Engineer: The target is a CdiI immunity protein domain-containing protein from Bacillales: MYNSYDYLEELEDFLGGTFHQDIGSPEQALNEFINEVSKECLLSTIKDCEKFLNSNLTKQEKESFIQNNAEVYFPAIELTPLQWLNKLVQQMKEAVKTK

The starting design is an 84-residue minibinder: LATVTIVIAPDRRSFEITVRNDSDADYYFVVRPVIFLMDGDAKKGAYSEVIPAGQAATVRRRVDIAPDVRIAKVRAYVRPYPRN

Here is the predicted structure of the unmutated complex.
């Protein structure tokens, strides 16, 4: 396959679409995504997040990517962007068990 | 699957996007507008909304731009996610 799947574009859609400037809170926004999308979409999102987290990008590149795509003020939630994304993945993995 | 209509306000400092779900299923839509400005700069936005089958939703946005800068055009990428 010459044109590989671009998990970064999928992750942009997830982060930007879910954590946009009009959300009430990041937790409420994530719960909406989890509740509104199919199990297959949730599993695919988890897979893309894990591929990103396990990628060869530097810590700074990963954190910049998250910061640039999610409208989240990380000092207010006392997490780094990477800590936050890892937390999201664990929450989604738990949620998928009951979908 | 969806029809997207974009209307720029007469002052060219705000716009609205209407997404119509032309299908027979409900979807969670992600909408990513790109706002091209007359000075050559561009701004990006994003939002999401559940739109039931056959229905439409309209979102209005003001663009935070310098007083003498006006919107040239708006384009939007729309992605549906299937619902349970």
């Amino acid at each position: 396959m010459y044109n590989s799947y671009d998990y970064l574009e999928e992750l942009e859609d997830f982060l930007g679409g879910t954590f946009h400037q009009d959300i009430g809170s990041p937790e409420q926004a994530l719960n909406e995504f989890i509740n509104e999308v199919s199990k297959e979409c949730l599993l695919s999102t988890i897979k893309d997040c894990e591929k990103f987290l396990n990628s060869n990008l530097t810590k700074q590149e990963k954190e910049s990517f998250i910061q640039n795509n999610a409208e989240v003020y990380f000092p207010a939630i006392e997490l780094t962007p990477l800590q936050w994304l890892n937390k999201l993945v664990q929450q989604m993995k738990e949620a998928v068990k009951t979908k | 699957l969806a029809t997207v209509t974009i209307v720029i306000a007469p002052d060219r400092r705000s716009f609205e996007i209407t997404v119509r779900n032309d299908s027979d299923a409900d979807y969670y839509f992600v909408v990513r507008p790109v706002i091209f400005l007359m000075d050559g700069d561009a701004k990006k936005g994003a939002y999401s909304e559940v739109i039931p089958a056959g229905q439409a939703a309209t979102v209005r946005r003001r663009v935070d731009i310098a007083p003498d800068v006006r919107i040239a055009k708006v384009r939007a990428y729309v992605r549906p996610y299937p619902r349970n």

How does it sit?

Analyst: All structures and binding outcomes here are computed predictions, not laboratory measurements. The binder lays its strands across the target's helices. Its R32, R61 and R79 pair with acidic side chains, while V30, A46 and S48 cover target G16 and G17. Binder Y28 and Y81 rest against target F33 and V37, and the tail runs beside target E36 and S38.

Engineer: What does N84D do in the first round?

Analyst: Binder N84 ends the tail, against target S38. The replacement is predicted to be harmful. No reliable pose emerges; perhaps the acidic target repels the added negative charge.

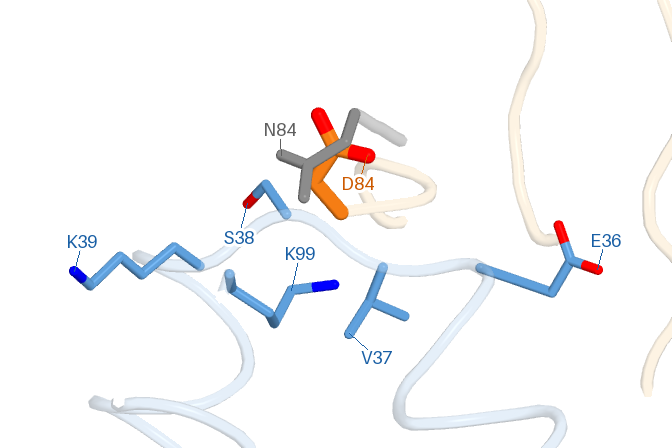
N84D overlaid on the earlier pose near target S38 and K99, with the old side chain gray, the new one orange and target residues blue. Throughout, dashed lines are the polar contacts of just the one model drawn; only those that persist from model to model count as bonds in the text.

Engineer: And R83M, next door?

Analyst: Binder R83 holds target E36 through packing, a salt bridge and a hydrogen bond to its backbone. Predicted affinity decreases. The placement is uncertain, plausibly because methionine's side chain cannot replace either polar link.

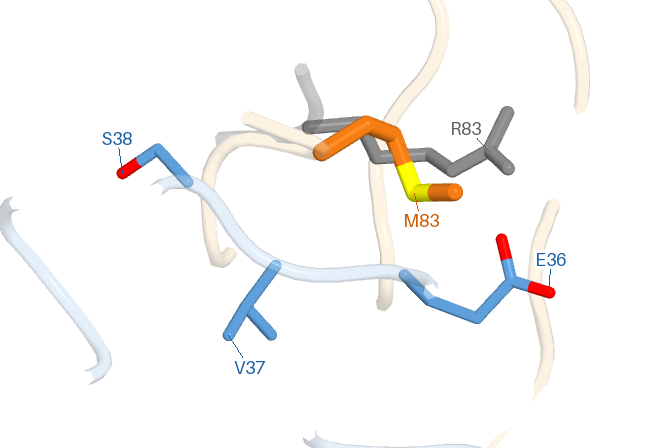
R83M overlaid on the earlier pose, beside target E36, V37 and S38.

Engineer: What about V50Q?

Analyst: From a binder strand, V50 leans on target E36. The variant is expected to be a weaker binder. Its contacts are unresolved, but flexible glutamine may pack less neatly than compact, strand-favoring valine.

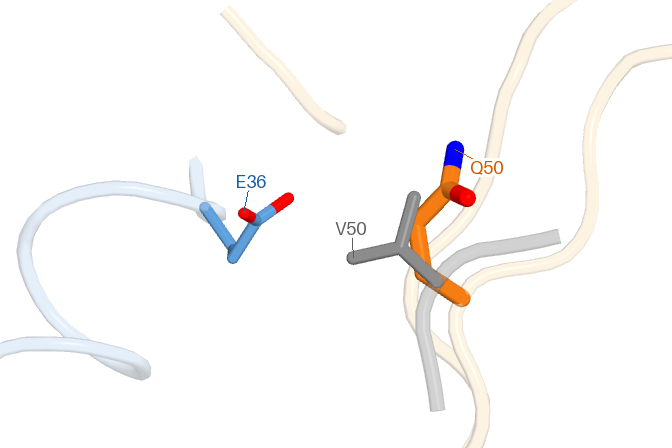
V50Q beside target E36.

Engineer: How does R61F+N84P fare?

Analyst: Binder R61 forms a salt bridge with target D22, and binder N84 meets target S38. This pair is less likely to bind, by the model. Without a dependable pose, either the lost charge or a stiffened tail could be responsible.

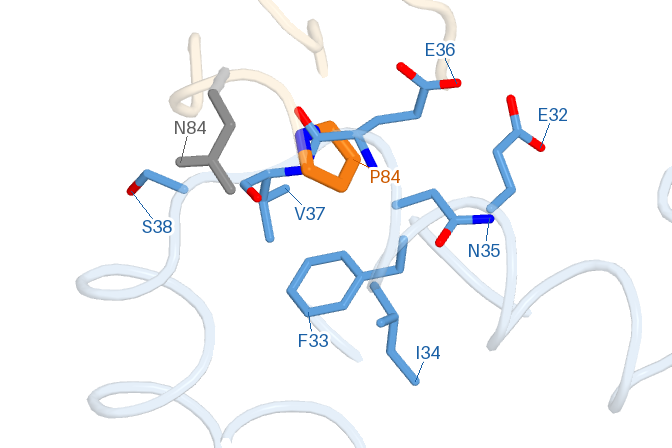
N84P overlaid on the earlier pose, along target E32 through S38.

Engineer: What happens with V30E+R32K?

Analyst: These share a binder strand, V30 touching target G17 and R32 pairing with target E12 and D13. Predicted affinity falls. No clear arrangement results; lysine keeps the charge, but glutamate may be unwelcome so near the target's acids.

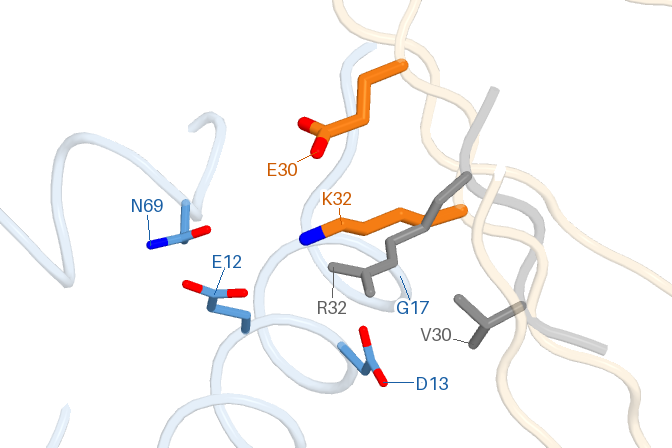
V30E+R32K near target E12, D13 and G17.

Engineer: And R79I?

Analyst: Binder R79 reaches from its strand to form salt bridges with target E10 and D13. The change is predicted to be harmful. The pose is doubtful, probably because isoleucine offers those acids no partner.

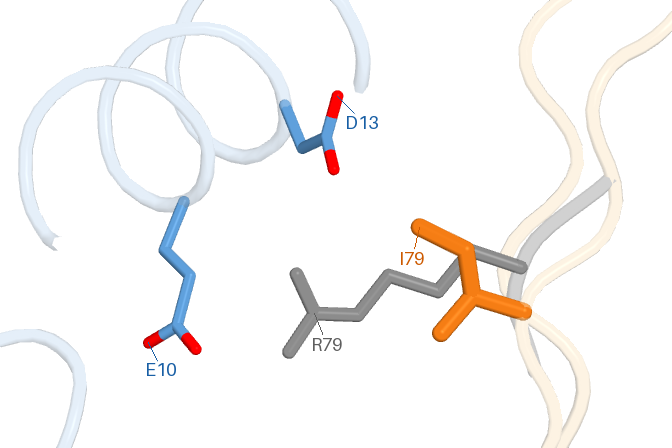
R79I opposite target E10 and D13.

Engineer: What comes of Y28K+R32Y?

Analyst: Binder Y28 nestles against target F33, E36 and V37, while binder R32 engages target E12 and D13. Weaker binding is expected. The variant has no trustworthy placement, perhaps because it puts charge at a greasy patch and a ring at an acidic one.

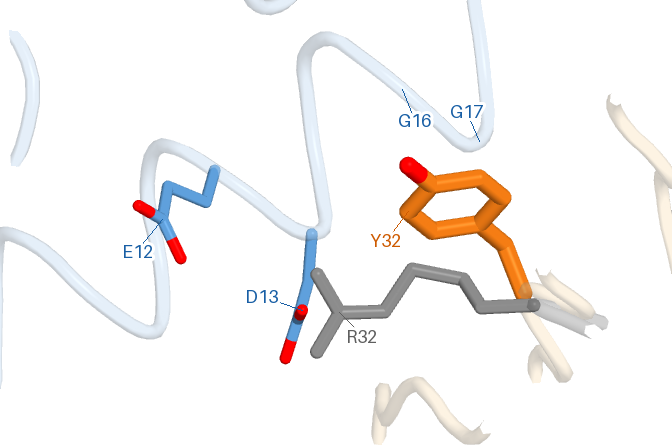
R32Y near target E12, D13, G16 and G17.

Engineer: How about Y28S+R83L?

Analyst: Both binder residues touch target E36, and the tyrosine also covers target F33 and V37. By the model, binding becomes less likely. New contacts cannot be assigned, though losing the ring, the salt bridge or both could explain it.

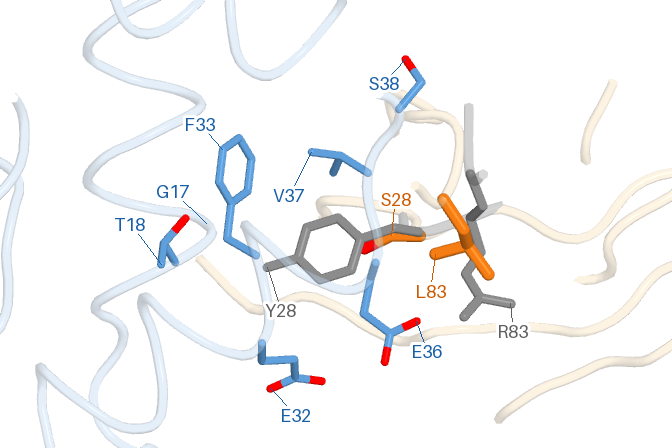
Y28S+R83L overlaid on the earlier pose, near target F33, E36 and V37.

Engineer: And A46L+Y77E?

Analyst: Binder A46 sits in a loop against target G16; binder Y77, on a strand, has no consistent partner. Together the replacements are predicted to be harmful. The pose is unsettled: leucine may crowd the target helix, or glutamate may repel its acids.

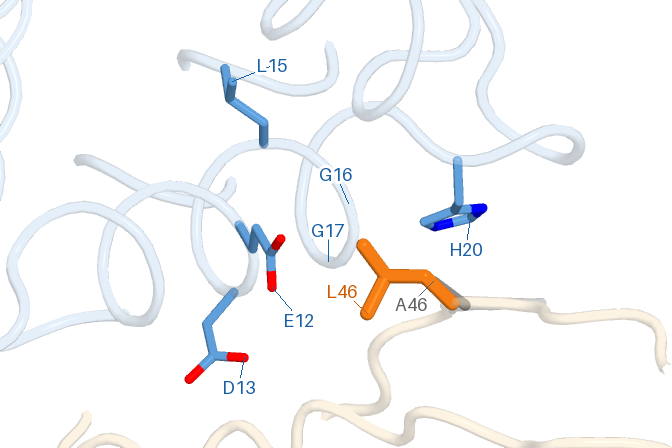
A46L overlaid on the earlier pose, near target G16, G17 and H20.

Engineer: What does R32N+S48H do?

Analyst: Binder R32 pairs with target E12 and D13, and binder S48 hydrogen-bonds to the backbone of target G17. Modelled affinity decreases. No firm pose separates the possible causes, lost charge and added bulk.

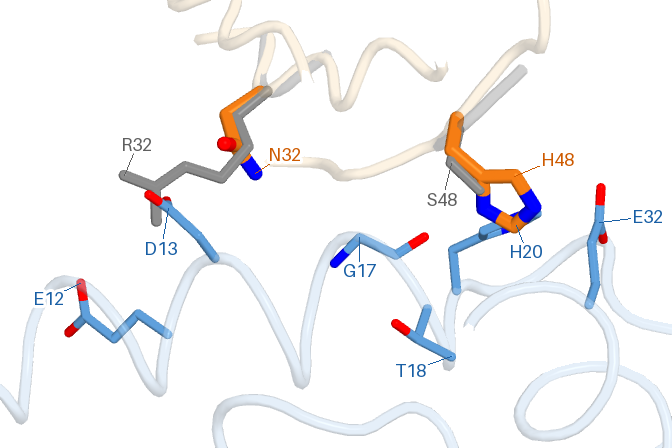
R32N+S48H overlaid on the earlier pose, near target E12, D13 and G17.

Engineer: What about Y28H+Y81F?

Analyst: Both binder tyrosines contact target F33 and V37, with Y28 also reaching target E36 and Y81 target C41. This is expected to be a weaker binder, so the starting design remains the running best. The geometry is uncertain, but smaller, more polar histidine may cover the patch poorly.

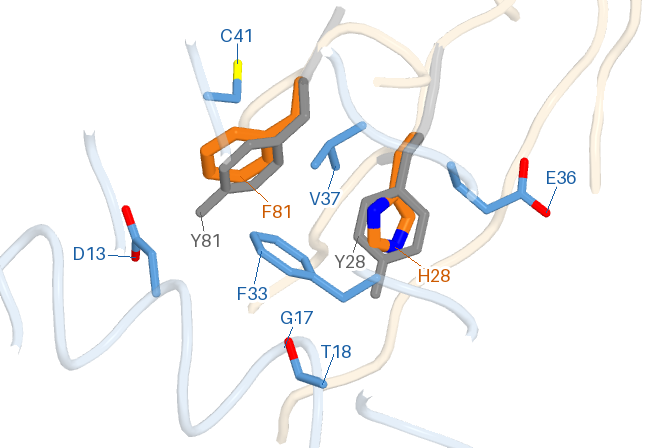
Y28H+Y81F overlaid on the earlier pose, around target F33, V37 and C41.

Engineer: And A46G?

Analyst: Binder A46 rests on target G16. Predicted affinity increases greatly, and this becomes the running best. Glycine only grazes target G16 and H20, but binder R32 now lies against target G16, binder K44 forms a salt bridge with target E12, and binder R61 meets target Q21. Binder R79 loses its bridge to target E10. Removing the methyl group probably lets the surfaces settle closer, or frees the loop to bend.

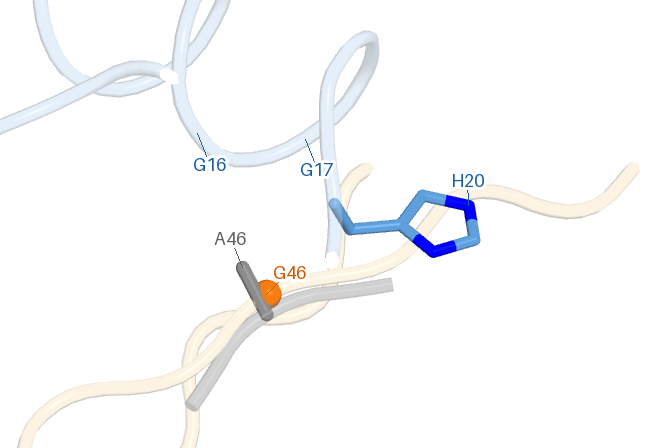
A46G beside target G16, G17 and H20.

Engineer: With that carried forward, what does Y77K+Y81K do?

Analyst: Binder Y77 now touches and hydrogen-bonds to target D13, while binder Y81 contacts target F33, V37 and C41. The pair is predicted to be helpful and joins the running best. K77 forms salt bridges with target E9 and D13; K81 pairs with target E10 and still touches C41. Binder R79 regains its bridge to target E10, although it and binder V30 lose some packing. Better charge matching along the acidic helix likely outweighs those losses, but neither lysine can be credited alone.

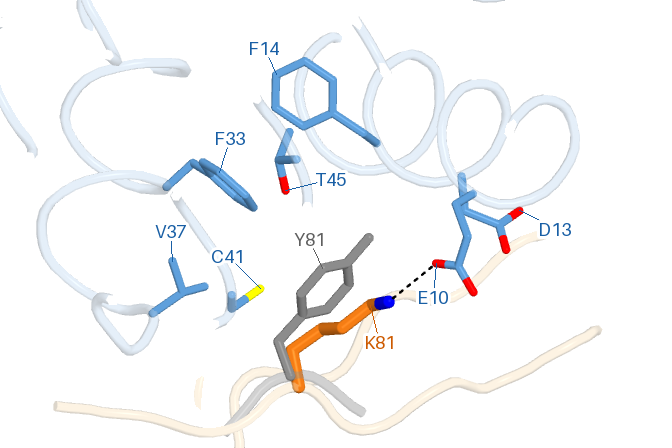
Y81K among target E10, F33, V37 and C41.

Engineer: How does K44L+R83L fare on that design?

Analyst: Binder K44 pairs with target E12, and binder R83 holds the side chain and backbone of target E36. The variant is less likely to bind, by the model. L44 merely brushes target N69, and L83 rests on target E36. Losing both salt bridges probably costs more than binder R79 recovers through a new one with target E9.

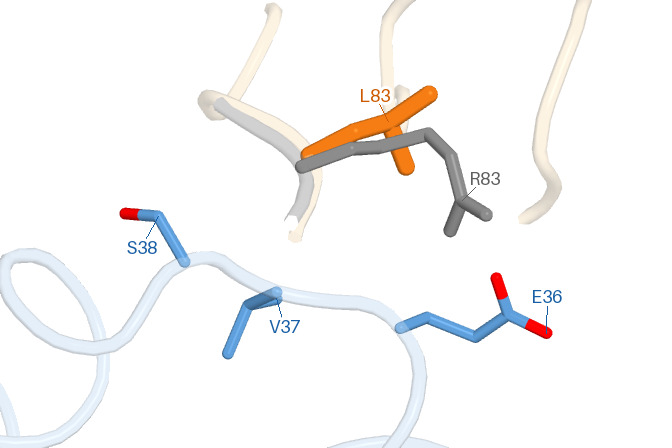
R83L beside target E36, V37 and S38.

Engineer: What about Y28G?

Analyst: Binder Y28 still covers target F33, E36 and V37. The result is expected to be a far weaker binder. Glycine makes no lasting contact, binder K81 leaves target C41, and binder R83 loses its polar links to target E36. Binder N84 engages target E36 and V37 instead. The ring seems both to fill this patch and to position the tail.

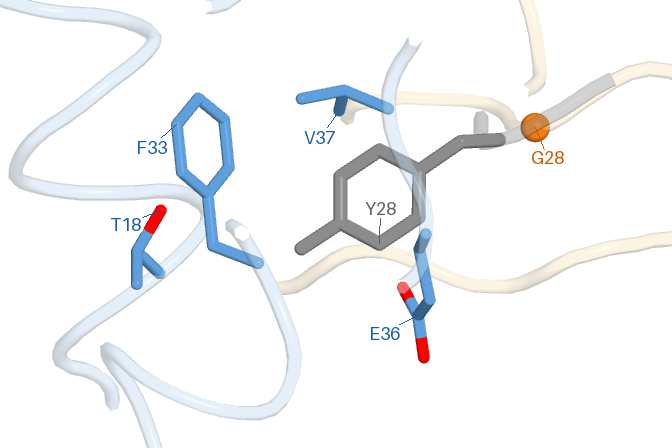
Y28G opposite target T18, F33, E36 and V37.

Engineer: And A66P?

Analyst: A66 lies in a binder loop with no regular target contact. The replacement is predicted to be harmless, but brings no clear gain and is not kept. Proline also stays off the interface, which likely explains that.

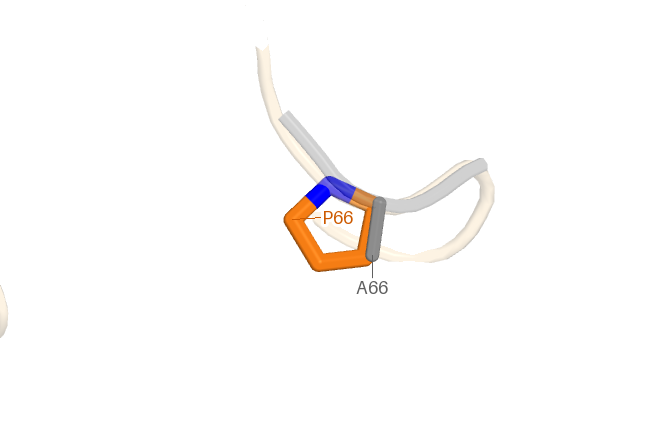
A66P, with no target residue close enough to draw.

Engineer: What does A42S do?

Analyst: Binder A42 is a strand residue without a stable target partner. Predicted affinity is about unchanged, and the running best stands. Serine finds no partner either, so its hydroxyl presumably adds little.

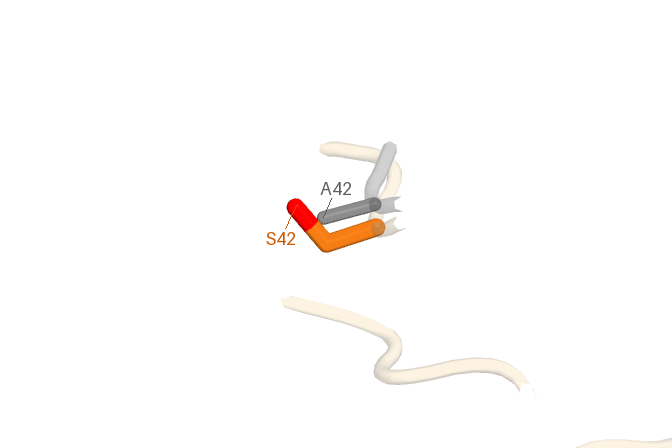
A42S, with no target residue nearby.

Engineer: And T5E?

Analyst: T5, on the binder's first strand, makes no sustained target contact. Binding is about as likely as before, by the model, and the replacement is left out. Binder P82 picks up contact with target C41, while the glutamate seems too distant for its charge to matter.

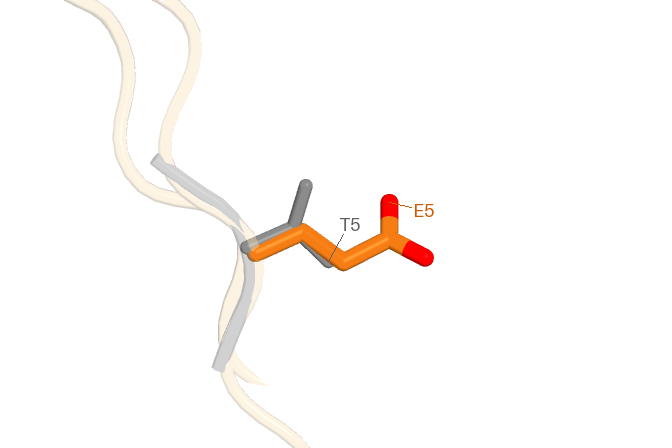
T5E, with no target residue in range.

Engineer: Which design comes out best overall?

Analyst: The one carrying A46G+Y77K+Y81K, which has a confidently modelled interface and is expected to bind far more strongly than the start: LATVTIVIAPDRRSFEITVRNDSDADYYFVVRPVIFLMDGDAKKGGYSEVIPAGQAATVRRRVDIAPDVRIAKVRAKVRPKPRN

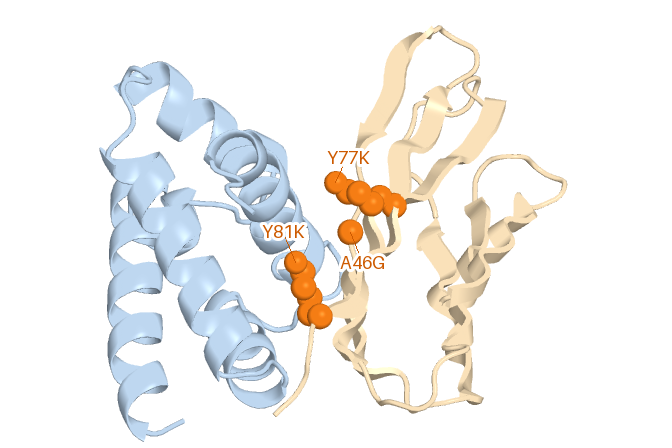
The final complex, with the target pale blue, the binder pale orange and side chains that differ from the start as orange spheres.

Engineer: So what does this target want from a binder?

Analyst: The predictions favor long, positive side chains facing its acids: binder R32, K44, K77, R79 and K81 along target E9, E10, E12 and D13, with binder R61 at target D22 and binder R83 at target E36. Single replacements support R79 and R83; evidence for the others comes from contacts and paired changes.

They also favor glycine at binder position 46 opposite target G16, a small hydrogen-bonding residue like S48 at target G17, tyrosine at 28 over target F33 and V37, and compact V50 against target E36. They argue against trading salt bridges for hydrophobic side chains, stripping away the ring at 28, making the tail's tip acidic and, less certainly, adding bulk at 46.